# Substitution by substitution: a minibinder for an Mss4-like protein

The target was an Mss4-like protein from the fungus Pterula gracilis, and the binder a 63-residue miniprotein with two helices.

Target sequence: MTSESSETYRGFCHCKAVSWAVSGKPLRRVFCHCTLCQRLHGAPFVHAIQYPNSQFRWTHAGPHEDHIERFNIPEKPWKYRVRCKKCGVMVVGENTKIDVLGVFGGGMERDGDGNVKDWDKVKATDHIFYDTRLMDVHDGLPKWEGYPEQSKLLSST

Starting binder: QQEEEEEEEEKILTYIALRILQRLNELEEKEDGSGGSGVSEATKKIRKEMKRIAMAILDALAQ

Modelled complex:
């Protein structure tokens, strides 16, 4: 009988053919405004939650690799985006140099009101690469030129 | 030759940084569950700085 385990957070693509789980505390939780994220996701910024590979698993039917496709970033071939073969939704960003991946907040499971479950545990704590933002965001979170506490703090309003 | 040794070193540094981050997160989970009354503010500050440094190492190696 197991009554204790790391908290688990789950997500899936639009058609649900691809699903995943992450366990425990993430390494970082951010809104990324860099131009690569904007172009790859067609969005003003991306809610990315970084985990070590060891805290991630696929939860859709096996063989897991039959349902996904990967493409690398041309100028950074160790960085991959992973998407569902069926519906095309990008579900994971991988980096094979450091055994860390990102899941995306928009793909996380929702409660009956449409809110992300366990939002307080997965919500972003920082904005990164904020100089290329498409819009100002006044949410009280720190806005960094690059990575948190490694680059200039641009704003905290 | 020298490049291969540098790549092996980078893999080792990545592993160490990840293990530090995972261990610090585990300690924070225990602290959250127990209310955090057993950990000094100085220790919390040191842990935060260790996480910052370990993350910076990973970011540099990810280039």
């Amino acid at each position: 009988m197991t009554s204790e385990s790391s908290e688990t957070y789950r997500g899936f693509c639009h058609c649900k053919a691809v699903s995943w789980a992450v366990s425990g505390k993430p390494l970082r939780r951010v809104f990324c405004h860099c131009t690569l994220c904007q172009r790859l996701h067609g969005a003003p910024f991306v809610h990315a939650i970084q985990y070590p590979n060891s805290q991630f698993r696929w939860t859709h039917a096996g063989p897991h690799e039959d349902h996904i496709e990967r493409f690398n970033i041309p100028e950074k071939p160790w960085k991959y985006r992973v998407r569902c073969k069926k519906c095309g939704v990008m579900v994971v960003g991988e980096n094979t140099k450091i055994d860390v991946l990102g899941v995306f907040g928009g793909g996380m499971e929702r409660d009956g009101d449409g809110n992300v479950k366990d939002w307080d545990k997965v919500k972003a704590t920082d904005h990164i690469f904020y100089d290329t933002r498409l819009m100002d965001v006044h949410d009280g979170l720190p806005k960094w030129e690059g990575y948190p506490e490694q680059s200039k703090l641009l704003s905290s309003t | 030759q020298q490049e291969e040794e540098e790549e092996e070193e980078e893999k080792i540094l990545t592993y160490i940084a990840l293990r530090i981050l995972q261990r610090l997160n585990e300690l924070e989970e225990k602290e959250d569950g127990s209310g955090g009354s057993g950990v000094s503010e100085a220790t919390k500050k040191i842990r935060k700085e260790m996480k910052r440094i370990a993350m910076a190492i990973l970011d540099a190696l990810a280039q």

The site spanned strands and loops. Helix 1 of the binder lay along the target's K25, L27, P52, S54 and Q55, while helix 2 met its R28, Y147 and Q150. Both reached the target's I98.

Every structure and outcome here was computed, with the effect of each change inferred from a predicted complex rather than measured. Each candidate was built on the working design, the best up to that point, and compared with it. All substitutions were in the binder and came in pairs, so explanations are inferences.

## Candidate 1: E28Y+E29N

Binder E28 formed a salt bridge with target K25, and binder E29 hydrogen-bonded to that lysine's backbone. Per the model, binding fell sharply after the substitutions. Both new side chains only grazed the target, and binder Q22 lost its contacts further along the helix. Removing acidic partners from the lysine probably loosened helix 1.

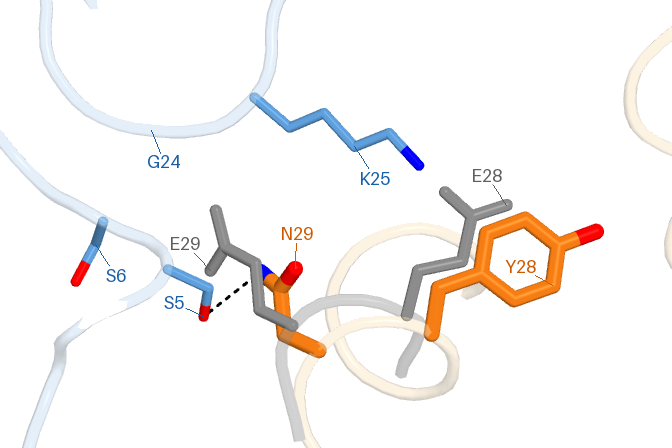
E28Y+E29N near target S5, S6, G24 and K25, with old side chains in gray, new ones in orange and target residues in blue. Throughout, dashed lines are the polar contacts of just the one model drawn; the discussion ignores those that don't recur across predictions.

## Candidate 2: Q22M+E29M

Binder Q22 rested on target P52 and hydrogen-bonded to S54 and Q55, while binder E29 held target K25. With methionine at both positions, the complex was predicted to be about as stable as before. Their hydrogen bonds disappeared, but the methionines still lay against P52 and K25, suggesting that a long, flexible side chain could compensate. The working design stayed unchanged.

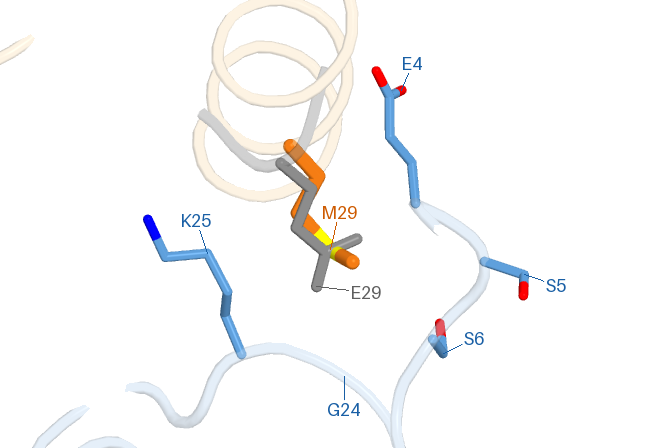
E29M beside target S6, G24 and K25.

## Candidate 3: L21A+L58R

Binder L21 and L58 made hydrophobic contacts with target L27 and I98, respectively. When these substitutions were introduced, predicted binding weakened greatly. Alanine hardly reached L27, and arginine exchanged the I98 contact for a hydrogen bond to target Q50, probably poor compensation for the lost nonpolar packing.

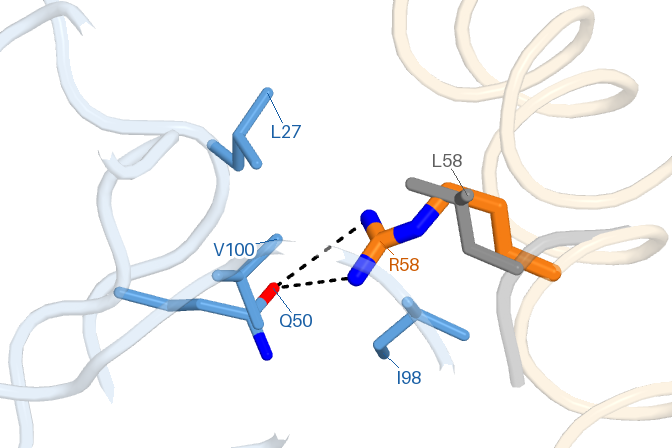
L58R among target L27, Q50, I98 and V100.

## Candidate 4: N25D+A56V

Binder N25 hydrogen-bonded to the backbone of target K25 and P26, and binder A56 touched target Q150. Modelled binding moved downward. Valine kept the Q150 contact, but aspartate lost the backbone bonds, and binder Q22 let go too. Unlike asparagine, aspartate has no side-chain NH to offer a backbone carbonyl, which may explain the drop.

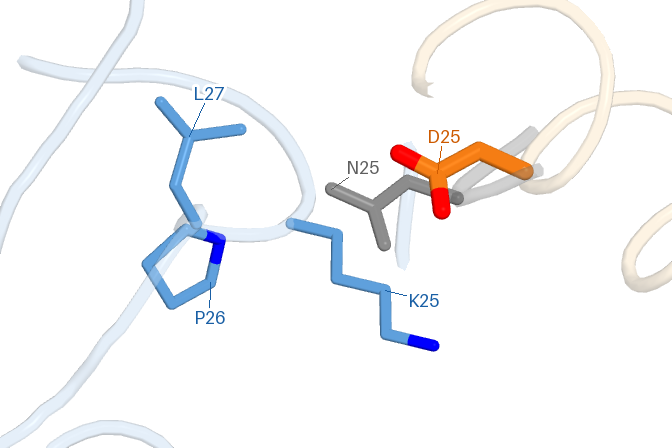
N25D beside target K25, P26 and L27.

## Candidate 5: L21N+E28H

Binder L21 sat against target L27, and binder E28 paired with target K25. With these replacements, the complex was expected to be much less stable. Asparagine still touched L27, though a polar amide is a poor match for leucine. Histidine only brushed K25, and binder Q22 again lost its contacts. Either substitution could have been responsible.

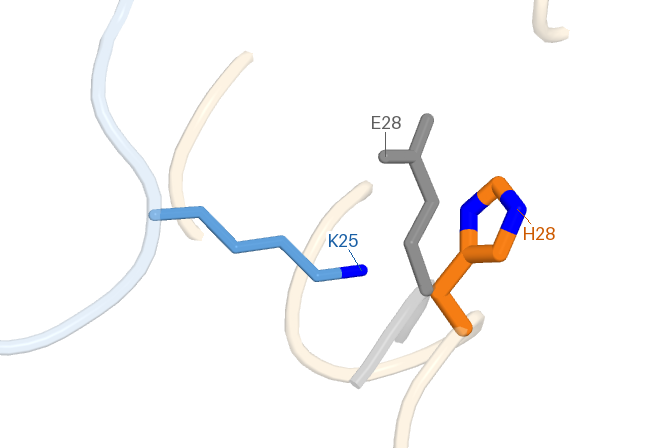
E28H beside target K25.

## Candidate 6: Q22E+L61I

Binder Q22 engaged target P52, S54 and Q55, whereas binder L61 only skimmed target K97 and I98. The pair left predicted binding essentially unchanged and was not kept. Glutamate, shaped like glutamine, retained P52 and S54 but lost Q55. Isoleucine settled more closely against K97 and I98, so a gain may have offset a loss.

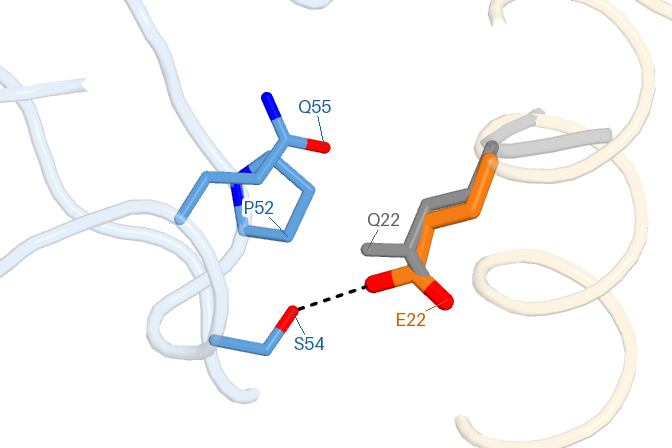
Q22E beside target P52, S54 and Q55.

## Candidate 7: N25H+D59E

Binder N25 gripped the target backbone at K25 and P26. Binder D59 formed a salt bridge with target R28, leaned on Y147 and hydrogen-bonded to Q150. According to the model, binding dropped steeply. The binder could not be placed reliably, leaving no contacts to interpret. Glutamate preserved the charge, so the trouble may have been its extra length, the histidine ring, or both.

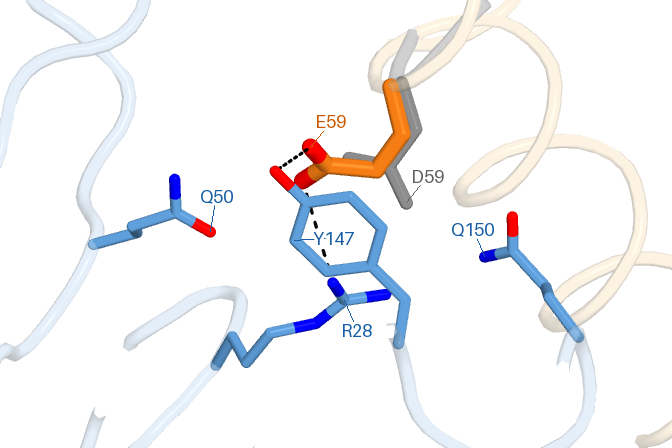
D59E with target R28, Q50, Y147 and Q150.

## Candidate 8: N25D+E28R

Binder N25 and E28 both held target K25, through its backbone and its charge. Given these substitutions, the computed complex was less stable. Aspartate made only glancing contact, arginine brought a positive charge near the lysine, and binder Q22 disengaged. Lost hydrogen bonds and repulsion were both plausible causes.

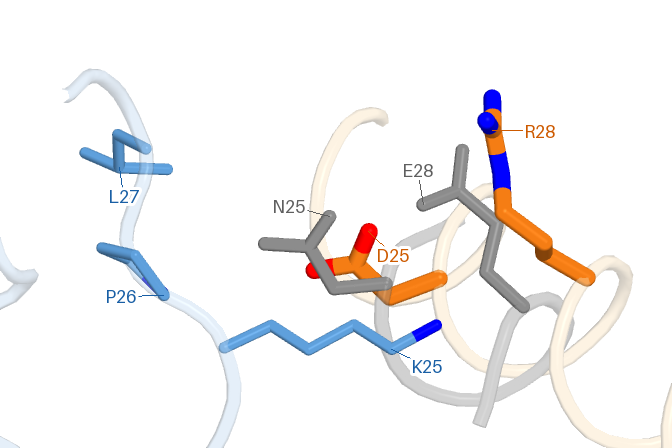
N25D+E28R beside target K25, P26 and L27.

## Candidate 9: N25K+M55D

Binder N25 bonded to the target backbone, while binder M55 covered target L27 and R28. Introducing lysine and aspartate severely weakened predicted binding, and no trustworthy binding arrangement emerged. Chemically, the pair would have put a positive charge beside target K25 and a short, charged group against target L27.

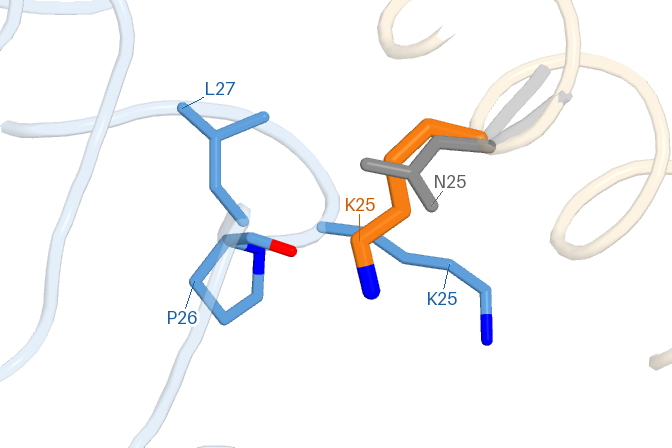
N25K, laid onto the earlier design's pose, with target K25, P26 and L27.

## Candidate 10: Q22Y+Q63S

Binder Q22 sat at the target's P52, S54 and Q55 patch, and the backbone of binder Q63 bonded to target K97. Modelled binding fell a long way. Tyrosine found no lasting contact, serine only brushed target W78 and K97, and binder N25 lost its backbone bonds. The rigid ring may have fitted badly where flexible methionine had been tolerated.

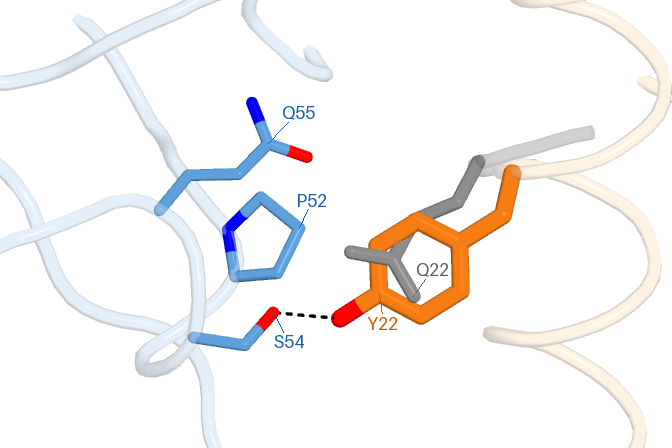
Q22Y near target P52, S54 and Q55.

## Candidate 11: M55E+Q63F

Binder M55 lay over target L27 and R28, and binder Q63 tethered the chain's end to target K97. With both replaced, the complex was predicted to be less stable. The new contacts looked attractive: glutamate paired with R28, and phenylalanine nestled against target Q50, V100 and Y147. They may not have repaid the loss of methionine's packing and of binder L18's contact with target P52.

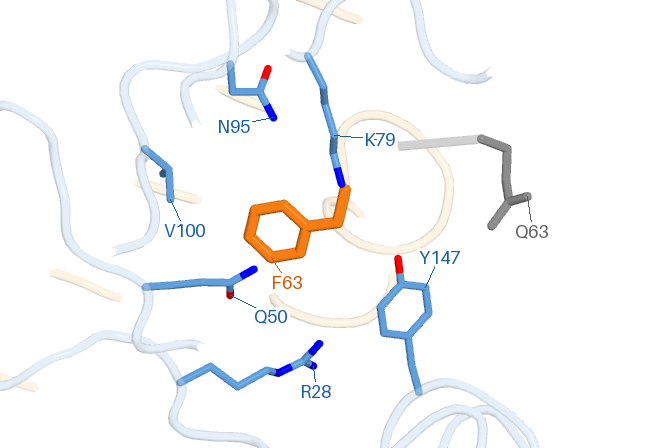
Q63F with target R28, Q50, V100 and Y147, the old binder laid onto the new pose.

## Candidate 12: R23T+E26K

Neither binder R23 nor binder E26, both in helix 1, had a persistent target contact. When the pair was introduced, predicted binding improved, and this became the working design. The new residues made no lasting contact either, and binder E28 even lost its salt bridge to target K25. The contacts did not explain the gain, though an indirect effect on the helix was possible.

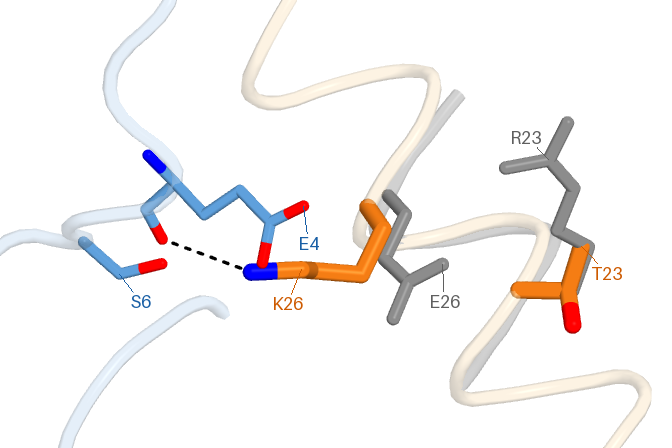
R23T+E26K with target E4 and S6.

## Candidate 13: Q22N+L61M

Binder Q22 still engaged target P52, S54 and Q55, and binder L61 lightly touched target K97 and I98. Per the model, binding declined sharply. Methionine was as loosely engaged as leucine, while asparagine merely grazed Q55. Being one carbon shorter than glutamine, it probably could not span the patch.

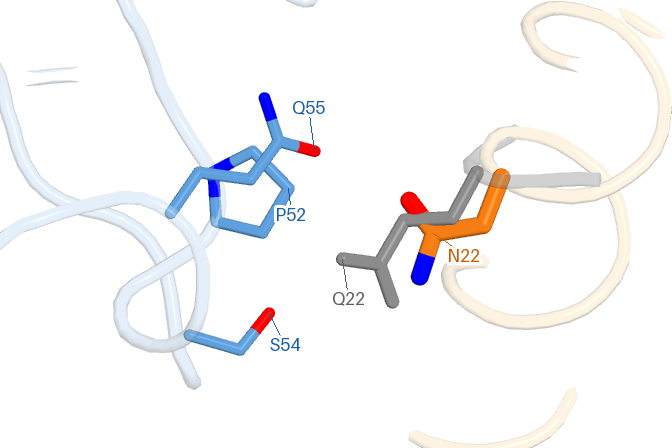
Q22N near target P52, S54 and Q55.

## Candidate 14: K26L+L58Y

Binder K26 had no regular target partner, and binder L58 now only skimmed target L27, I98 and V100. With these substitutions, the complex was expected to be about equally stable, so they were not carried forward. Leucine at 26 stayed uninvolved. Tyrosine lay against target Q50, I98 and V100 and hydrogen-bonded to Q50, but losses elsewhere, including binder M55's contact with target L27, may have cancelled any benefit.

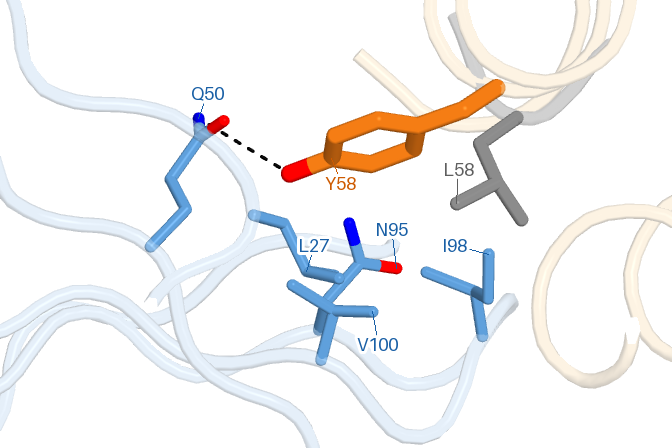
L58Y among target L27, Q50, I98 and V100.

## Candidate 15: L58R+L61V

Binder L58 and L61 both sat loosely beside target I98. Replacing them greatly weakened predicted binding. Valine's backbone bonded to target K97. Arginine reached target Q50 and I98, but also came close to target R28. As tyrosine had been tolerated at 58, positive charge seemed a likelier problem than size.

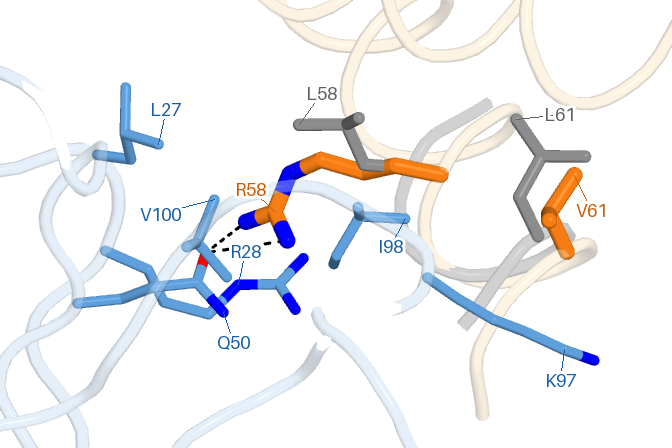
L58R+L61V near target R28, Q50, K97 and I98.

## Candidate 16: L18F+E29N

Binder L18 rested on target P52. Binder E29 lay along target G24 and K25, hydrogen-bonding to S6 and the K25 backbone. Computed binding moved far downward. Phenylalanine added contacts with target D99 and V100, but binder L21 lost target L27 and binder Q22 lost P52 and S54. Asparagine kept only its K25 packing. The ring may have displaced the helix, although E29N had also featured in an earlier steep decline.

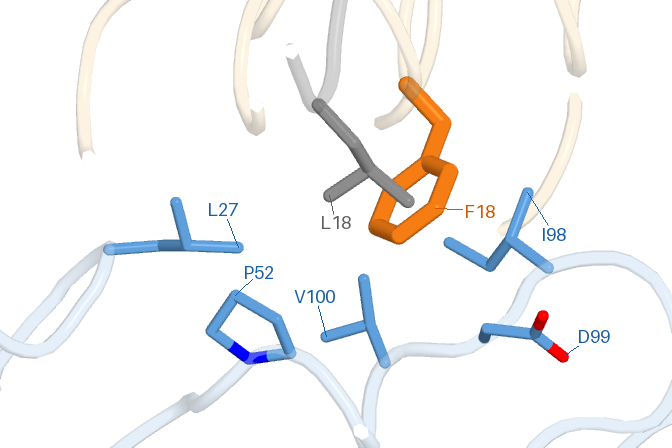
L18F among target L27, P52, D99 and V100.

## Candidate 17: S34L+D59Y

Binder S34 had no consistent target contact, while binder D59 engaged target R28, Y147 and Q150. With this pair, the modelled complex was far less stable. Leucine found no partner. Tyrosine touched target R28 and I98 and bonded to Q50, but gave up the salt bridge and the Y147 and Q150 contacts, the likelier source of the damage.

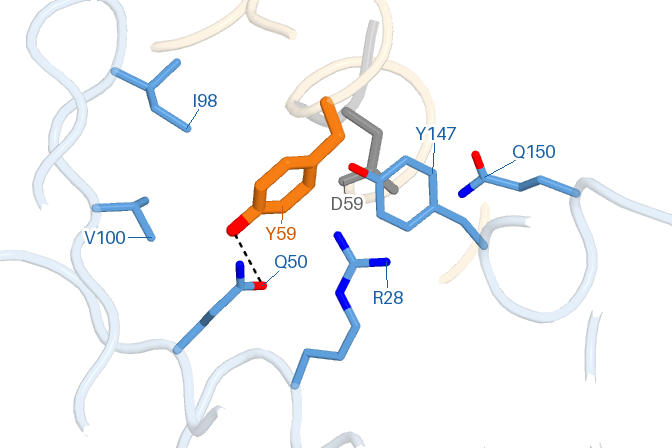
D59Y with target R28, Q50, I98, Y147 and Q150.

## Candidate 18: T14V+L61I

Binder T14 lay against target I98, which binder L61 only brushed. When the pair was introduced, predicted binding improved, and both substitutions were kept. Valine and isoleucine each fitted against I98. Swapping threonine's hydroxyl for a methyl and drawing position 61 closer probably suited this hydrophobic residue, although neither change was tested alone.

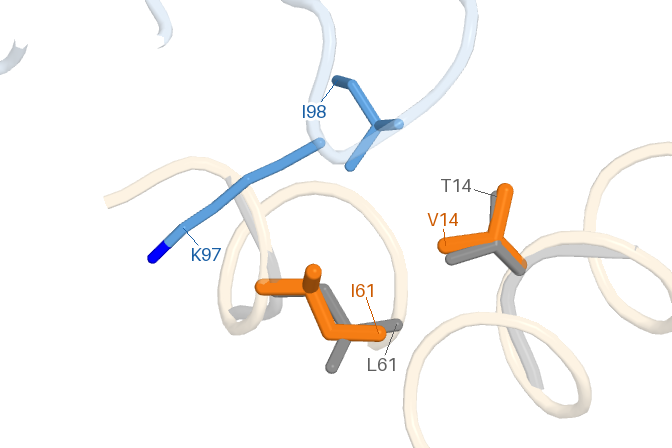
T14V+L61I beside target K97 and I98.

## The final design

The best design overall was candidate 18, carrying T14V+R23T+E26K+L61I. It had a confidently modelled interface and was predicted to bind better than the start.

Final binder: QQEEEEEEEEKILVYIALRILQTLNKLEEKEDGSGGSGVSEATKKIRKEMKRIAMAILDAIAQ

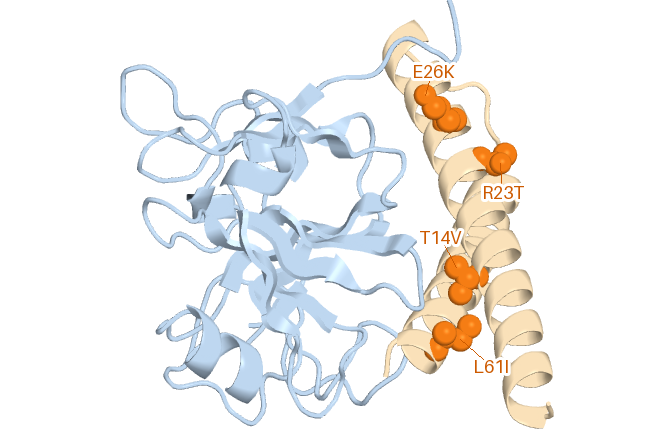
The final complex, with the target in pale blue, the binder in pale orange and side chains that differ from the start as orange spheres.

## What this target wants

The predictions favored hydrophobic side chains around target I98: valine at binder 14, isoleucine at 61, and leucine or tyrosine at 58. They also favored keeping binder L21 and M55 against target L27, and binder L18 against target P52.

At the polar positions, fit appeared to matter as much as charge. The model preferred asparagine at binder 25 for the target backbone, and aspartate at 59 for target R28 and Q150. Positions 22 and 29 seemed to need length and flexibility: glutamine, glutamate or methionine at 22, and glutamate or methionine at 29. Glutamate remained the choice at 28, beside target K25, though its salt bridge was dispensable. Away from direct contact, R23T+E26K was favored for unclear reasons.

With the caveat that every change had a partner, the predictions argued against positive charges facing target K25 or R28, acids at binder 55, small or polar residues at 21, asparagine at 22 or 29, and aromatic rings at 18, 22, 25, 28 or 59. New contacts often accompanied weaker predicted binding when established ones were lost.